Minibinder mutations against the bacterial transglycosylase RlpA

The starting design is a 64-residue minibinder that lays two helices and the loop between them against a largely loop-built surface of RlpA, a probable endolytic peptidoglycan transglycosylase. Every structure and binding outcome described here comes from computation, not from measurement.

Target sequence: MPRLSAVLLASVVTASACGASALETRTGRASYYSDALAGRSTASGEPYDPGELTAATRDLPFDTRVRVTRVDTGESVVVRVNDRGPFGDRRRIIDLSRAAAERLHMIREGVIEVRVEILAED

Starting binder sequence: EEEEEEEEEKEMIIQILDIIKMILTKMATKFIRKGLDDEDNVEYQTLAAMHDMVMKLLEEVDEQ

Modelled complex:
Amino acid sequence: MPRLSAVLLASVVTASACGASALETRTGRASYYSDALAGRSTASGEPYDPGELTAATRDLPFDTRVRVTRVDTGESVVVRVNDRGPFGDRRRIIDLSRAAAERLHMIREGVIEVRVEILAED
Amino acid sequence: EEEEEEEEEKEMIIQILDIIKMILTKMATKFIRKGLDDEDNVEYQTLAAMHDMVMKLLEEVDEQ
Repeated sequence: MPRLSAVLLASVVTASACGASALETRTGRASYYSDALAGRSTASGEPYDPGELTAATRDLPFDTRVRVTRVDTGESVVVRVNDRGPFGDRRRIIDLSRAAAERLHMIREGVIEVRVEILAED
Repeated sequence: EEEEEEEEEKEMIIQILDIIKMILTKMATKFIRKGLDDEDNVEYQTLAAMHDMVMKLLEEVDEQ
């Protein structure tokens, strides 16, 4: 009886629809990491690199790619999930690396409204 | 020397906070995987608040 493999296969099947993937879209707020956290371990085991386009989410598999769109400007950036959080305020759905936050021009504001589109692999 | 001792203490505090952060992250993730991360789940919300506090402490200690 495949115990863990059956669970993993079910999860992969929902993520692997090719060419007709249903985008899951989440809306909420995004913030970004403090520079003080540079080099600290993320939940994936990777060190946090402020120059890499990465993000933290509560539940997306590591290495999931997402498009984060700033609602008021329409600007977007694609990031890779390598960390967990934010955990407290459920309206904060994603924390961005410094580089991703710079691409969205959000440094002064600190927190912005975003749409997060989960990108399916081929 | 007094300056070296202060830096050594700062490094120890940061290491402890980072370990606590990692533990809190693992605990919160377990709740999420089990679907026990509702807003009215006091145990989960306490873990989340502690994680937020540790993140803020890491920022403050490093700035000093």

The binder's Thr25, Ala28 and Ile32 in helix 1, and Ala48 and His51 in helix 2, gather around the target's Phe87. Thr25 also meets target Arg84, and Ile32 meets target Arg58. Binder Lys21 and Tyr44 hydrogen-bond to the target backbone at Ser41 and Phe87, respectively. From the binder's loop, Asp37 forms a salt bridge with target Arg90, and Glu39 rests against the same arginine. Late in helix 2, Leu58, Glu59 and Asp62 lie against the target's Leu37, Ser34 and Ala36, in that order.

Each mutant is compared with the baseline, the best design up to that point. Mutated positions always belong to the binder.

1. Tryptophan in place of His51 is predicted to strengthen binding. Histidine in this helix 2 position reaches only target Phe87, while the larger indole ring spreads across Gly85, Pro86 and Phe87. Glycine leaves the loop backbone exposed, which probably suits a broad, flat ring. Binder Asp18 also comes against target Arg40, and Tyr44 loses its hydrogen bond to the Phe87 backbone. This mutant becomes the baseline.

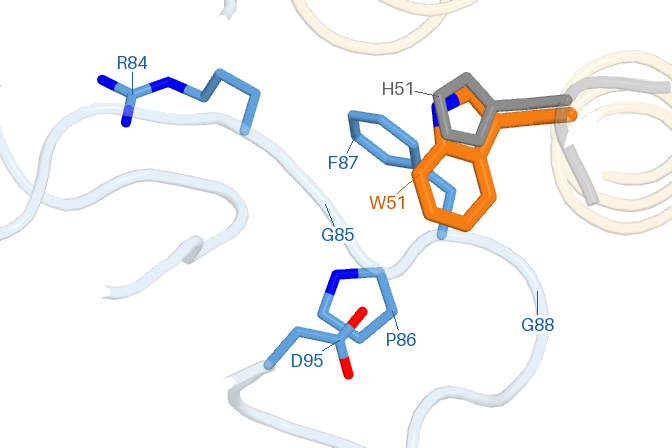
Tryptophan in place of His51, with the old side chain in gray, the new one in orange and target residues, including Gly85, Pro86 and Phe87, in blue. Each close-up shows one of several predicted models, with close polar atoms joined by dashes; some don't hold up in repeat predictions, and the text doesn't count them.

2. With lysine in place of Asp37 and valine in place of Trp51, the design ranks far worse. No reliable bound arrangement emerges. Lysine puts a positive charge where aspartate paired with target Arg90, and valine is probably too short to cover Gly85 through Phe87. Either could be responsible, and neither is kept.

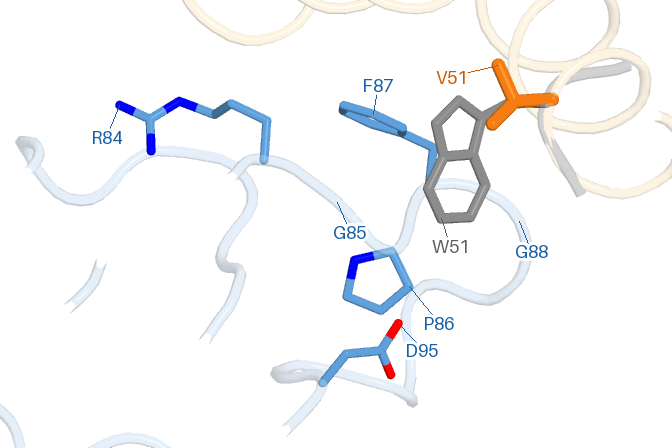
Valine in place of Trp51, overlaid on the baseline pose near target Gly85, Pro86 and Phe87.

3. Phenylalanine in place of Leu58 leaves predicted binding about the same. Both side chains lean on target Leu37 from helix 2. This hydrophobic contact seems to accept a ring without gaining from it, and the baseline keeps leucine.

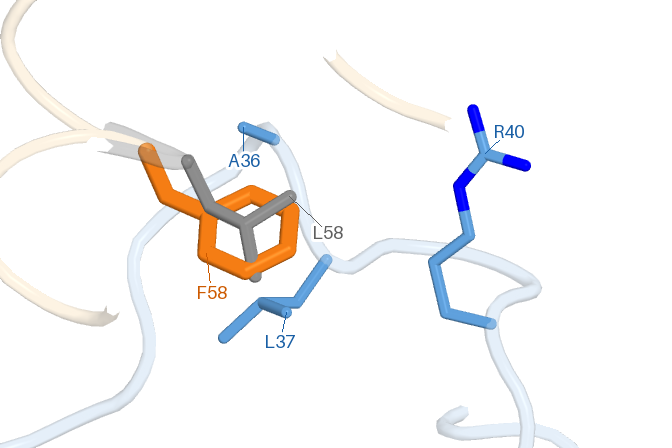
Phenylalanine in place of Leu58, beside target Ala36, Leu37 and Arg40.

4. Asparagine in place of Tyr44, together with tyrosine in place of Glu59, makes the design far less likely to bind, by the model. In the baseline, Tyr44 only grazes target Arg58, Phe87 and Arg90, and Glu59 only grazes Ser34. The mutant cannot be placed on the target with confidence, and such light contacts do not explain so large a drop. Both mutations are discarded.

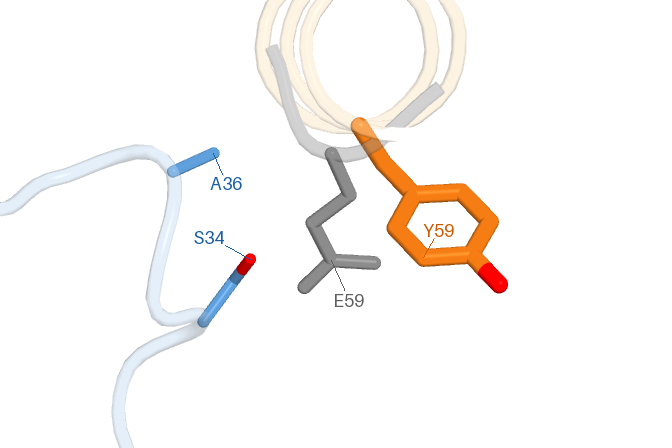
Tyrosine in place of Glu59, overlaid on the baseline pose near target Ser34 and Ala36.

5. Histidine in place of Thr25 and tyrosine in place of Asp62 are predicted to diminish binding sharply. Thr25 sits against target Arg84 and Phe87, and Asp62 against Ala36. Each gives way to a bulkier ring, so crowding is plausible at either site, but the mutant has no dependable pose in which to check. The baseline stands.

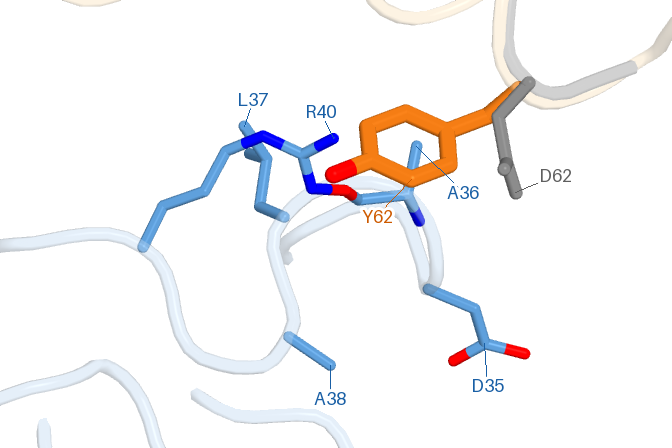
Tyrosine in place of Asp62, overlaid on the baseline pose near target Asp35, Ala36 and Leu37.

6. A mutant with leucine in place of Ala48 and aspartate in place of Met55 ranks far worse. Its position on the target is uncertain. Ala48 lies directly against target Phe87, where leucine may not fit. Met55 only brushes target Leu37, but a charge is a poor match for that nonpolar neighbor. The two effects cannot be separated, and neither mutation is retained.

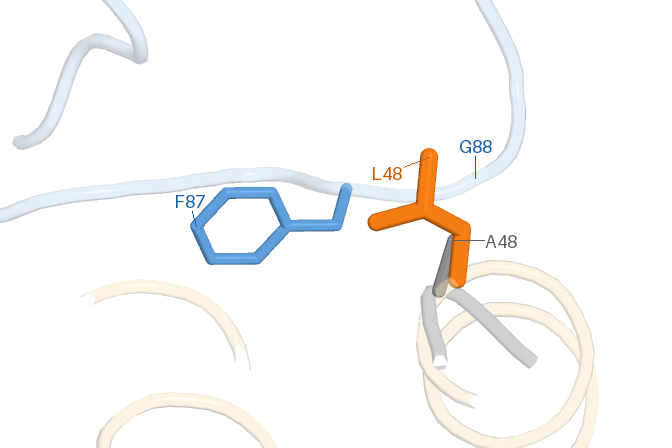
Leucine in place of Ala48, with target Phe87 and Gly88.

7. Leucine in place of Thr29 is predicted to bind far worse. The helix 1 threonine makes only glancing contact with target Arg84 and Phe87, yet this mutation alone leaves the model without a credible complex. A branched, wholly nonpolar side chain may fit badly beside the arginine. Threonine stays.

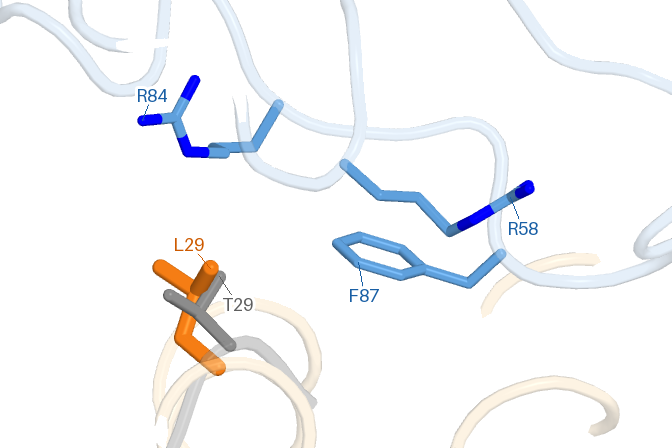
Leucine in place of Thr29, overlaid on the baseline pose near target Arg58, Arg84 and Phe87.

8. With glutamine in place of Asp18, the ranking is essentially unchanged. The neutral amide rests against target Arg40 as the aspartate does, which suggests that a negative charge at this helix 1 position is not essential. The mutation is not adopted.

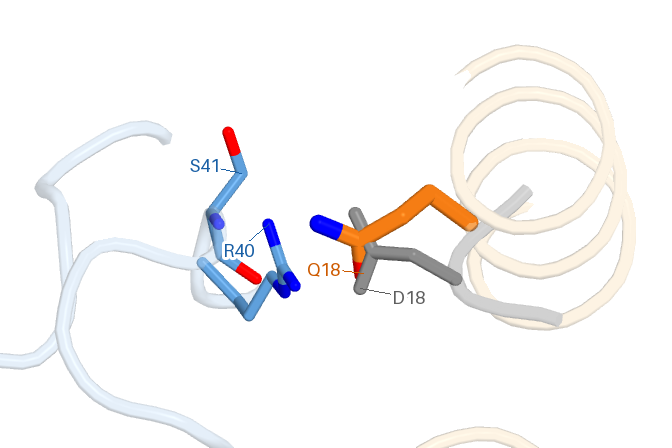
Glutamine in place of Asp18, beside target Arg40 and Ser41.

9. Glutamate in place of Asp18 and methionine in place of Thr29 are predicted to weaken binding. Glu18 turns a simple contact with target Arg40 into a salt bridge, and Met29 lies against Arg58, Arg84 and Phe87, more closely engaged than threonine. However, binder Leu58 loses its contact with target Leu37. The local gains may come at the cost of the fit farther along the interface, and the pair is set aside.

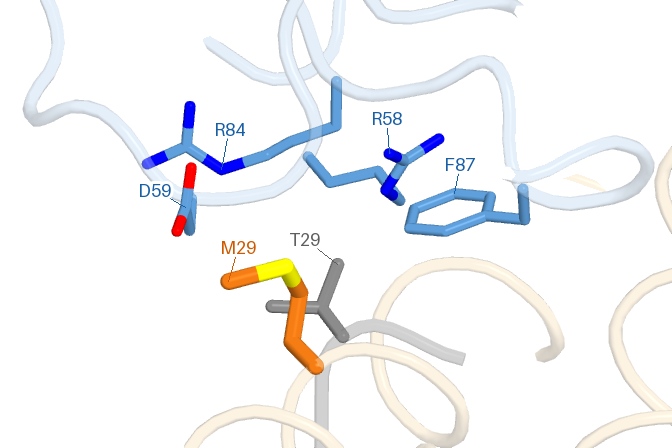
Methionine in place of Thr29, among target Arg58, Asp59, Arg84 and Phe87.

10. Glutamate in place of Thr29, combined with alanine in place of Asp62, is predicted to boost binding. Glu29 lies along target Arg84 and forms a salt bridge with it, offering a charge complement that threonine, leucine and methionine lack. Ala62 keeps the contact with target Ala36 using a smaller, uncharged side chain. Elsewhere, binder Asp18 now forms a salt bridge with Arg40, Glu59 reaches Leu37, and Glu63 hydrogen-bonds to Ser34. The gain belongs to the pair, and both mutations enter the baseline.

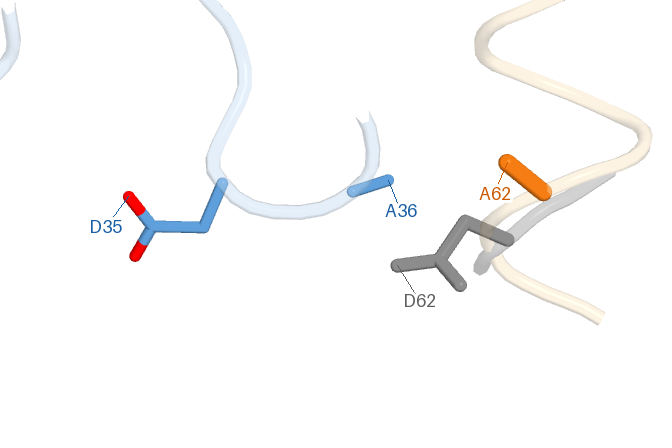
Alanine in place of Asp62, next to target Asp35 and Ala36.

11. With leucine in place of Ala28 and threonine in place of Glu59, the design is more likely to bind, by the model. Leu28 keeps alanine's contact with target Phe87 and can offer the ring more nonpolar surface. The shorter Thr59 only skims target Ser34 and Leu37, where glutamate made fuller contact, and binder Asp37 loses its salt bridge with Arg90. A snugger fit around Phe87 could outweigh those losses, though neither mutation is tested alone. Both are carried forward.

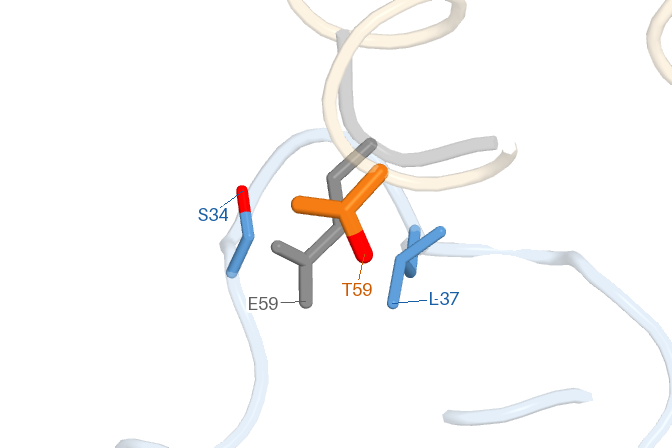
Threonine in place of Glu59, near target Ser34 and Leu37.

12. Tyrosine in place of Trp51 ranks far worse. It still touches target Phe87 and adds a hydrogen bond to the Arg84 backbone, but no longer covers Gly85 and Pro86. Binder Lys21 and Tyr44 regain their original hydrogen bonds to the target backbone, while Thr25 comes away from Phe87, Asp52 from Gly88 and Leu58 from Leu37. The added hydrogen bonds apparently cannot replace the lost packing, so tryptophan remains.

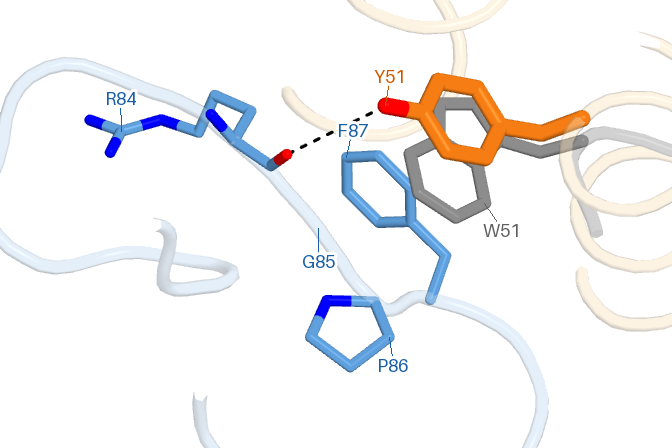
Tyrosine in place of Trp51, against target Arg84, Gly85, Pro86 and Phe87.

13. Arginine in place of Trp51, along with aspartate in place of Glu63, is predicted to weaken binding greatly. Like tyrosine, Arg51 touches target Phe87 and hydrogen-bonds to the Arg84 backbone while leaving Gly85 and Pro86 uncovered. The shorter Asp63 gives up the hydrogen bond to target Ser34 and hardly reaches Ala36. The binder's Lys21 and Tyr44 hydrogen bonds return, Asp37 takes over from Glu39 in the salt bridge with Arg90, and Asp52 leaves Gly88. The resemblance to mutant 12 points toward the missing tryptophan, though Asp63 may contribute. The baseline is unchanged.

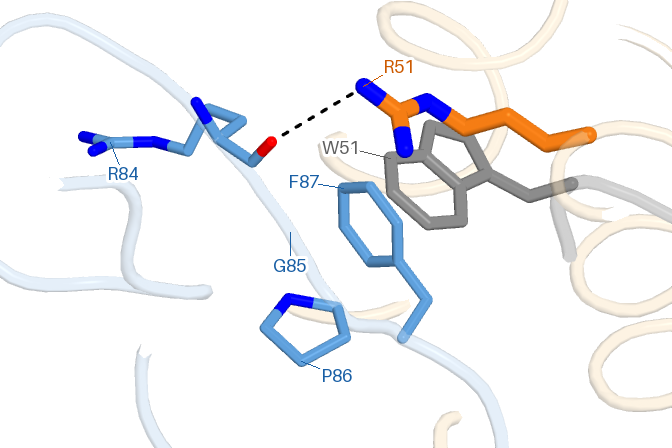
Arginine in place of Trp51, against target Arg84, Gly85, Pro86 and Phe87.

14. Leucine in place of Ile14 is predicted to bind better. Isoleucine in this helix 1 position scarcely reaches target Arg40, whereas leucine settles against it. Leucine branches farther from the backbone, which may help it meet the nonpolar stem of the arginine, and it is also generally well suited to helices. Although binder Glu39 loses its salt bridge with Arg90, this mutant becomes the baseline.

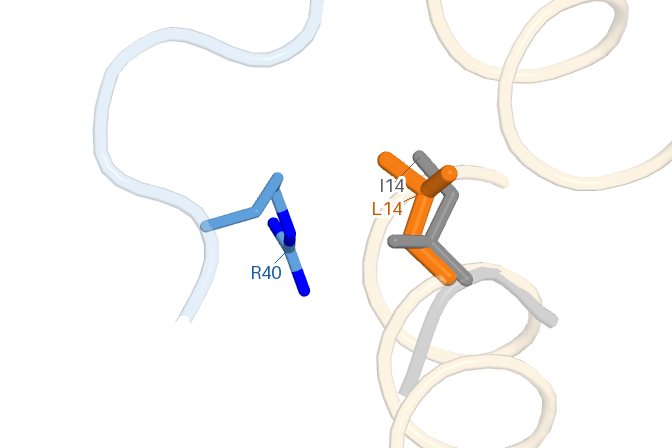
Leucine in place of Ile14, beside target Arg40.

15. The mutant with proline in place of Glu39 and tyrosine in place of Thr59 ranks worse. Proline gives up the loop glutamate's contact with target Arg90. Tyr59 presses on target Ser34 and Leu37 more fully than threonine, but binder Leu58 parts from Leu37 and Glu63 from Ala36. The ring may displace its neighbors, or the altered loop may be the cause. Neither mutation is kept.

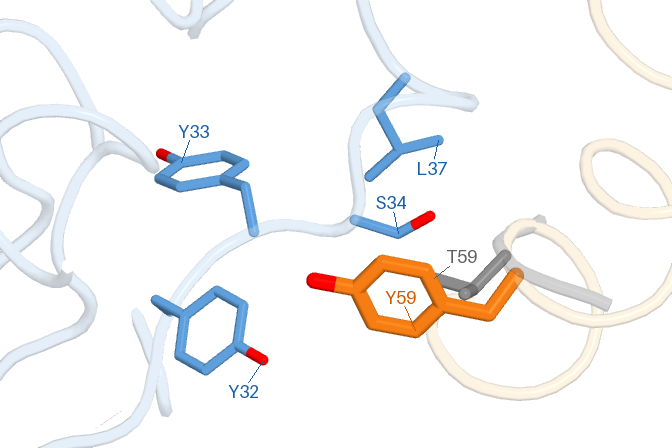
Tyrosine in place of Thr59, near target Tyr32, Tyr33, Ser34 and Leu37.

16. Proline in place of Glu4 makes no appreciable difference to predicted binding. Neither residue has a lasting contact with the target, and a position so near the start of helix 1 probably tolerates proline's poor fit to a helix. The baseline keeps glutamate.

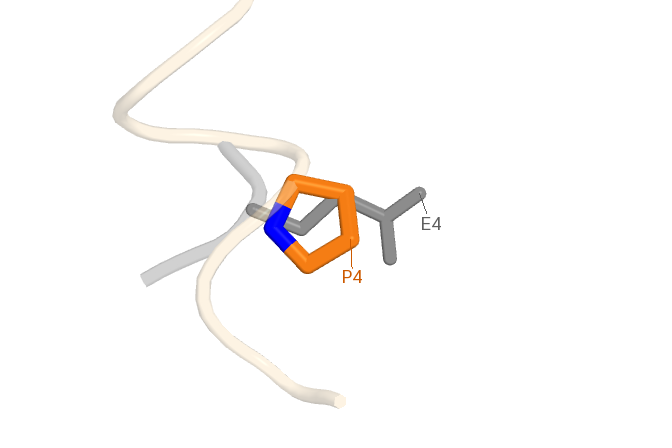
Proline in place of Glu4, with no target residue close enough to be drawn.

The best design overall is mutant 14, which carries Leu14, Leu28, Glu29, Trp51, Thr59 and Ala62. It ranks far better than the starting design, and its interface is predicted with confidence.

Final binder sequence: EEEEEEEEEKEMILQILDIIKMILTKMLEKFIRKGLDDEDNVEYQTLAAMWDMVMKLLTEVAEQ

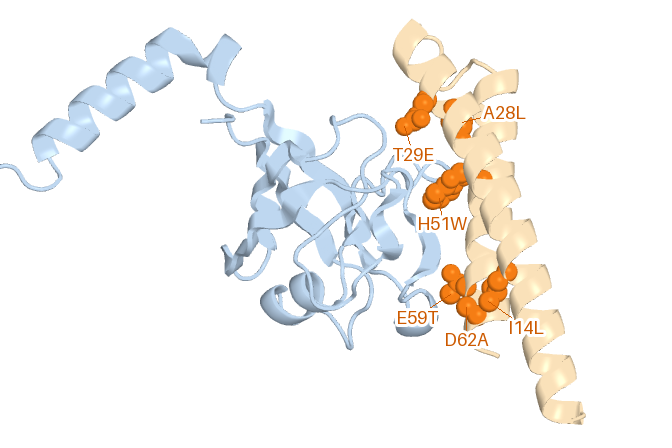
The final complex, with the target in pale blue, the binder in pale orange and the side chains that differ from the start as orange spheres.

The predictions favor a binder that encloses target Phe87 and covers the loop beside it. Binder Thr25, Leu28, Ile32 and Ala48 surround the ring, while Trp51 lies across Gly85, Pro86 and Phe87. Tryptophan at 51 is the best-supported choice: it outranks histidine and tyrosine in direct comparisons, and the mutants containing valine or arginine there rank far worse.

Around that center, the favored design meets the target's arginines with acidic and aliphatic side chains. Glu29 pairs with Arg84. Glu11 and Asp18 form salt bridges with Arg40 while Leu14 rests against it, although glutamine at 18 does about as well where tested. Arg90 contacts Glu39 and hydrogen-bonds to the backbone of Asp37. At the end of helix 2, the predictions favor a hydrophobic residue at 58 for target Leu37, a small one at 62 for Ala36, and glutamate at 63 to reach Ser34.

The clearest things to avoid, by the model, are replacing Trp51 and putting leucine at 29. Larger side chains at 25, 48 and 62, tyrosine at 59, lysine at 37, proline at 39, asparagine at 44 and aspartate at 55 or 63 also call for caution, though each appears only in a losing double mutant. An added hydrogen bond or salt bridge is not enough for a better prediction when packing is lost elsewhere.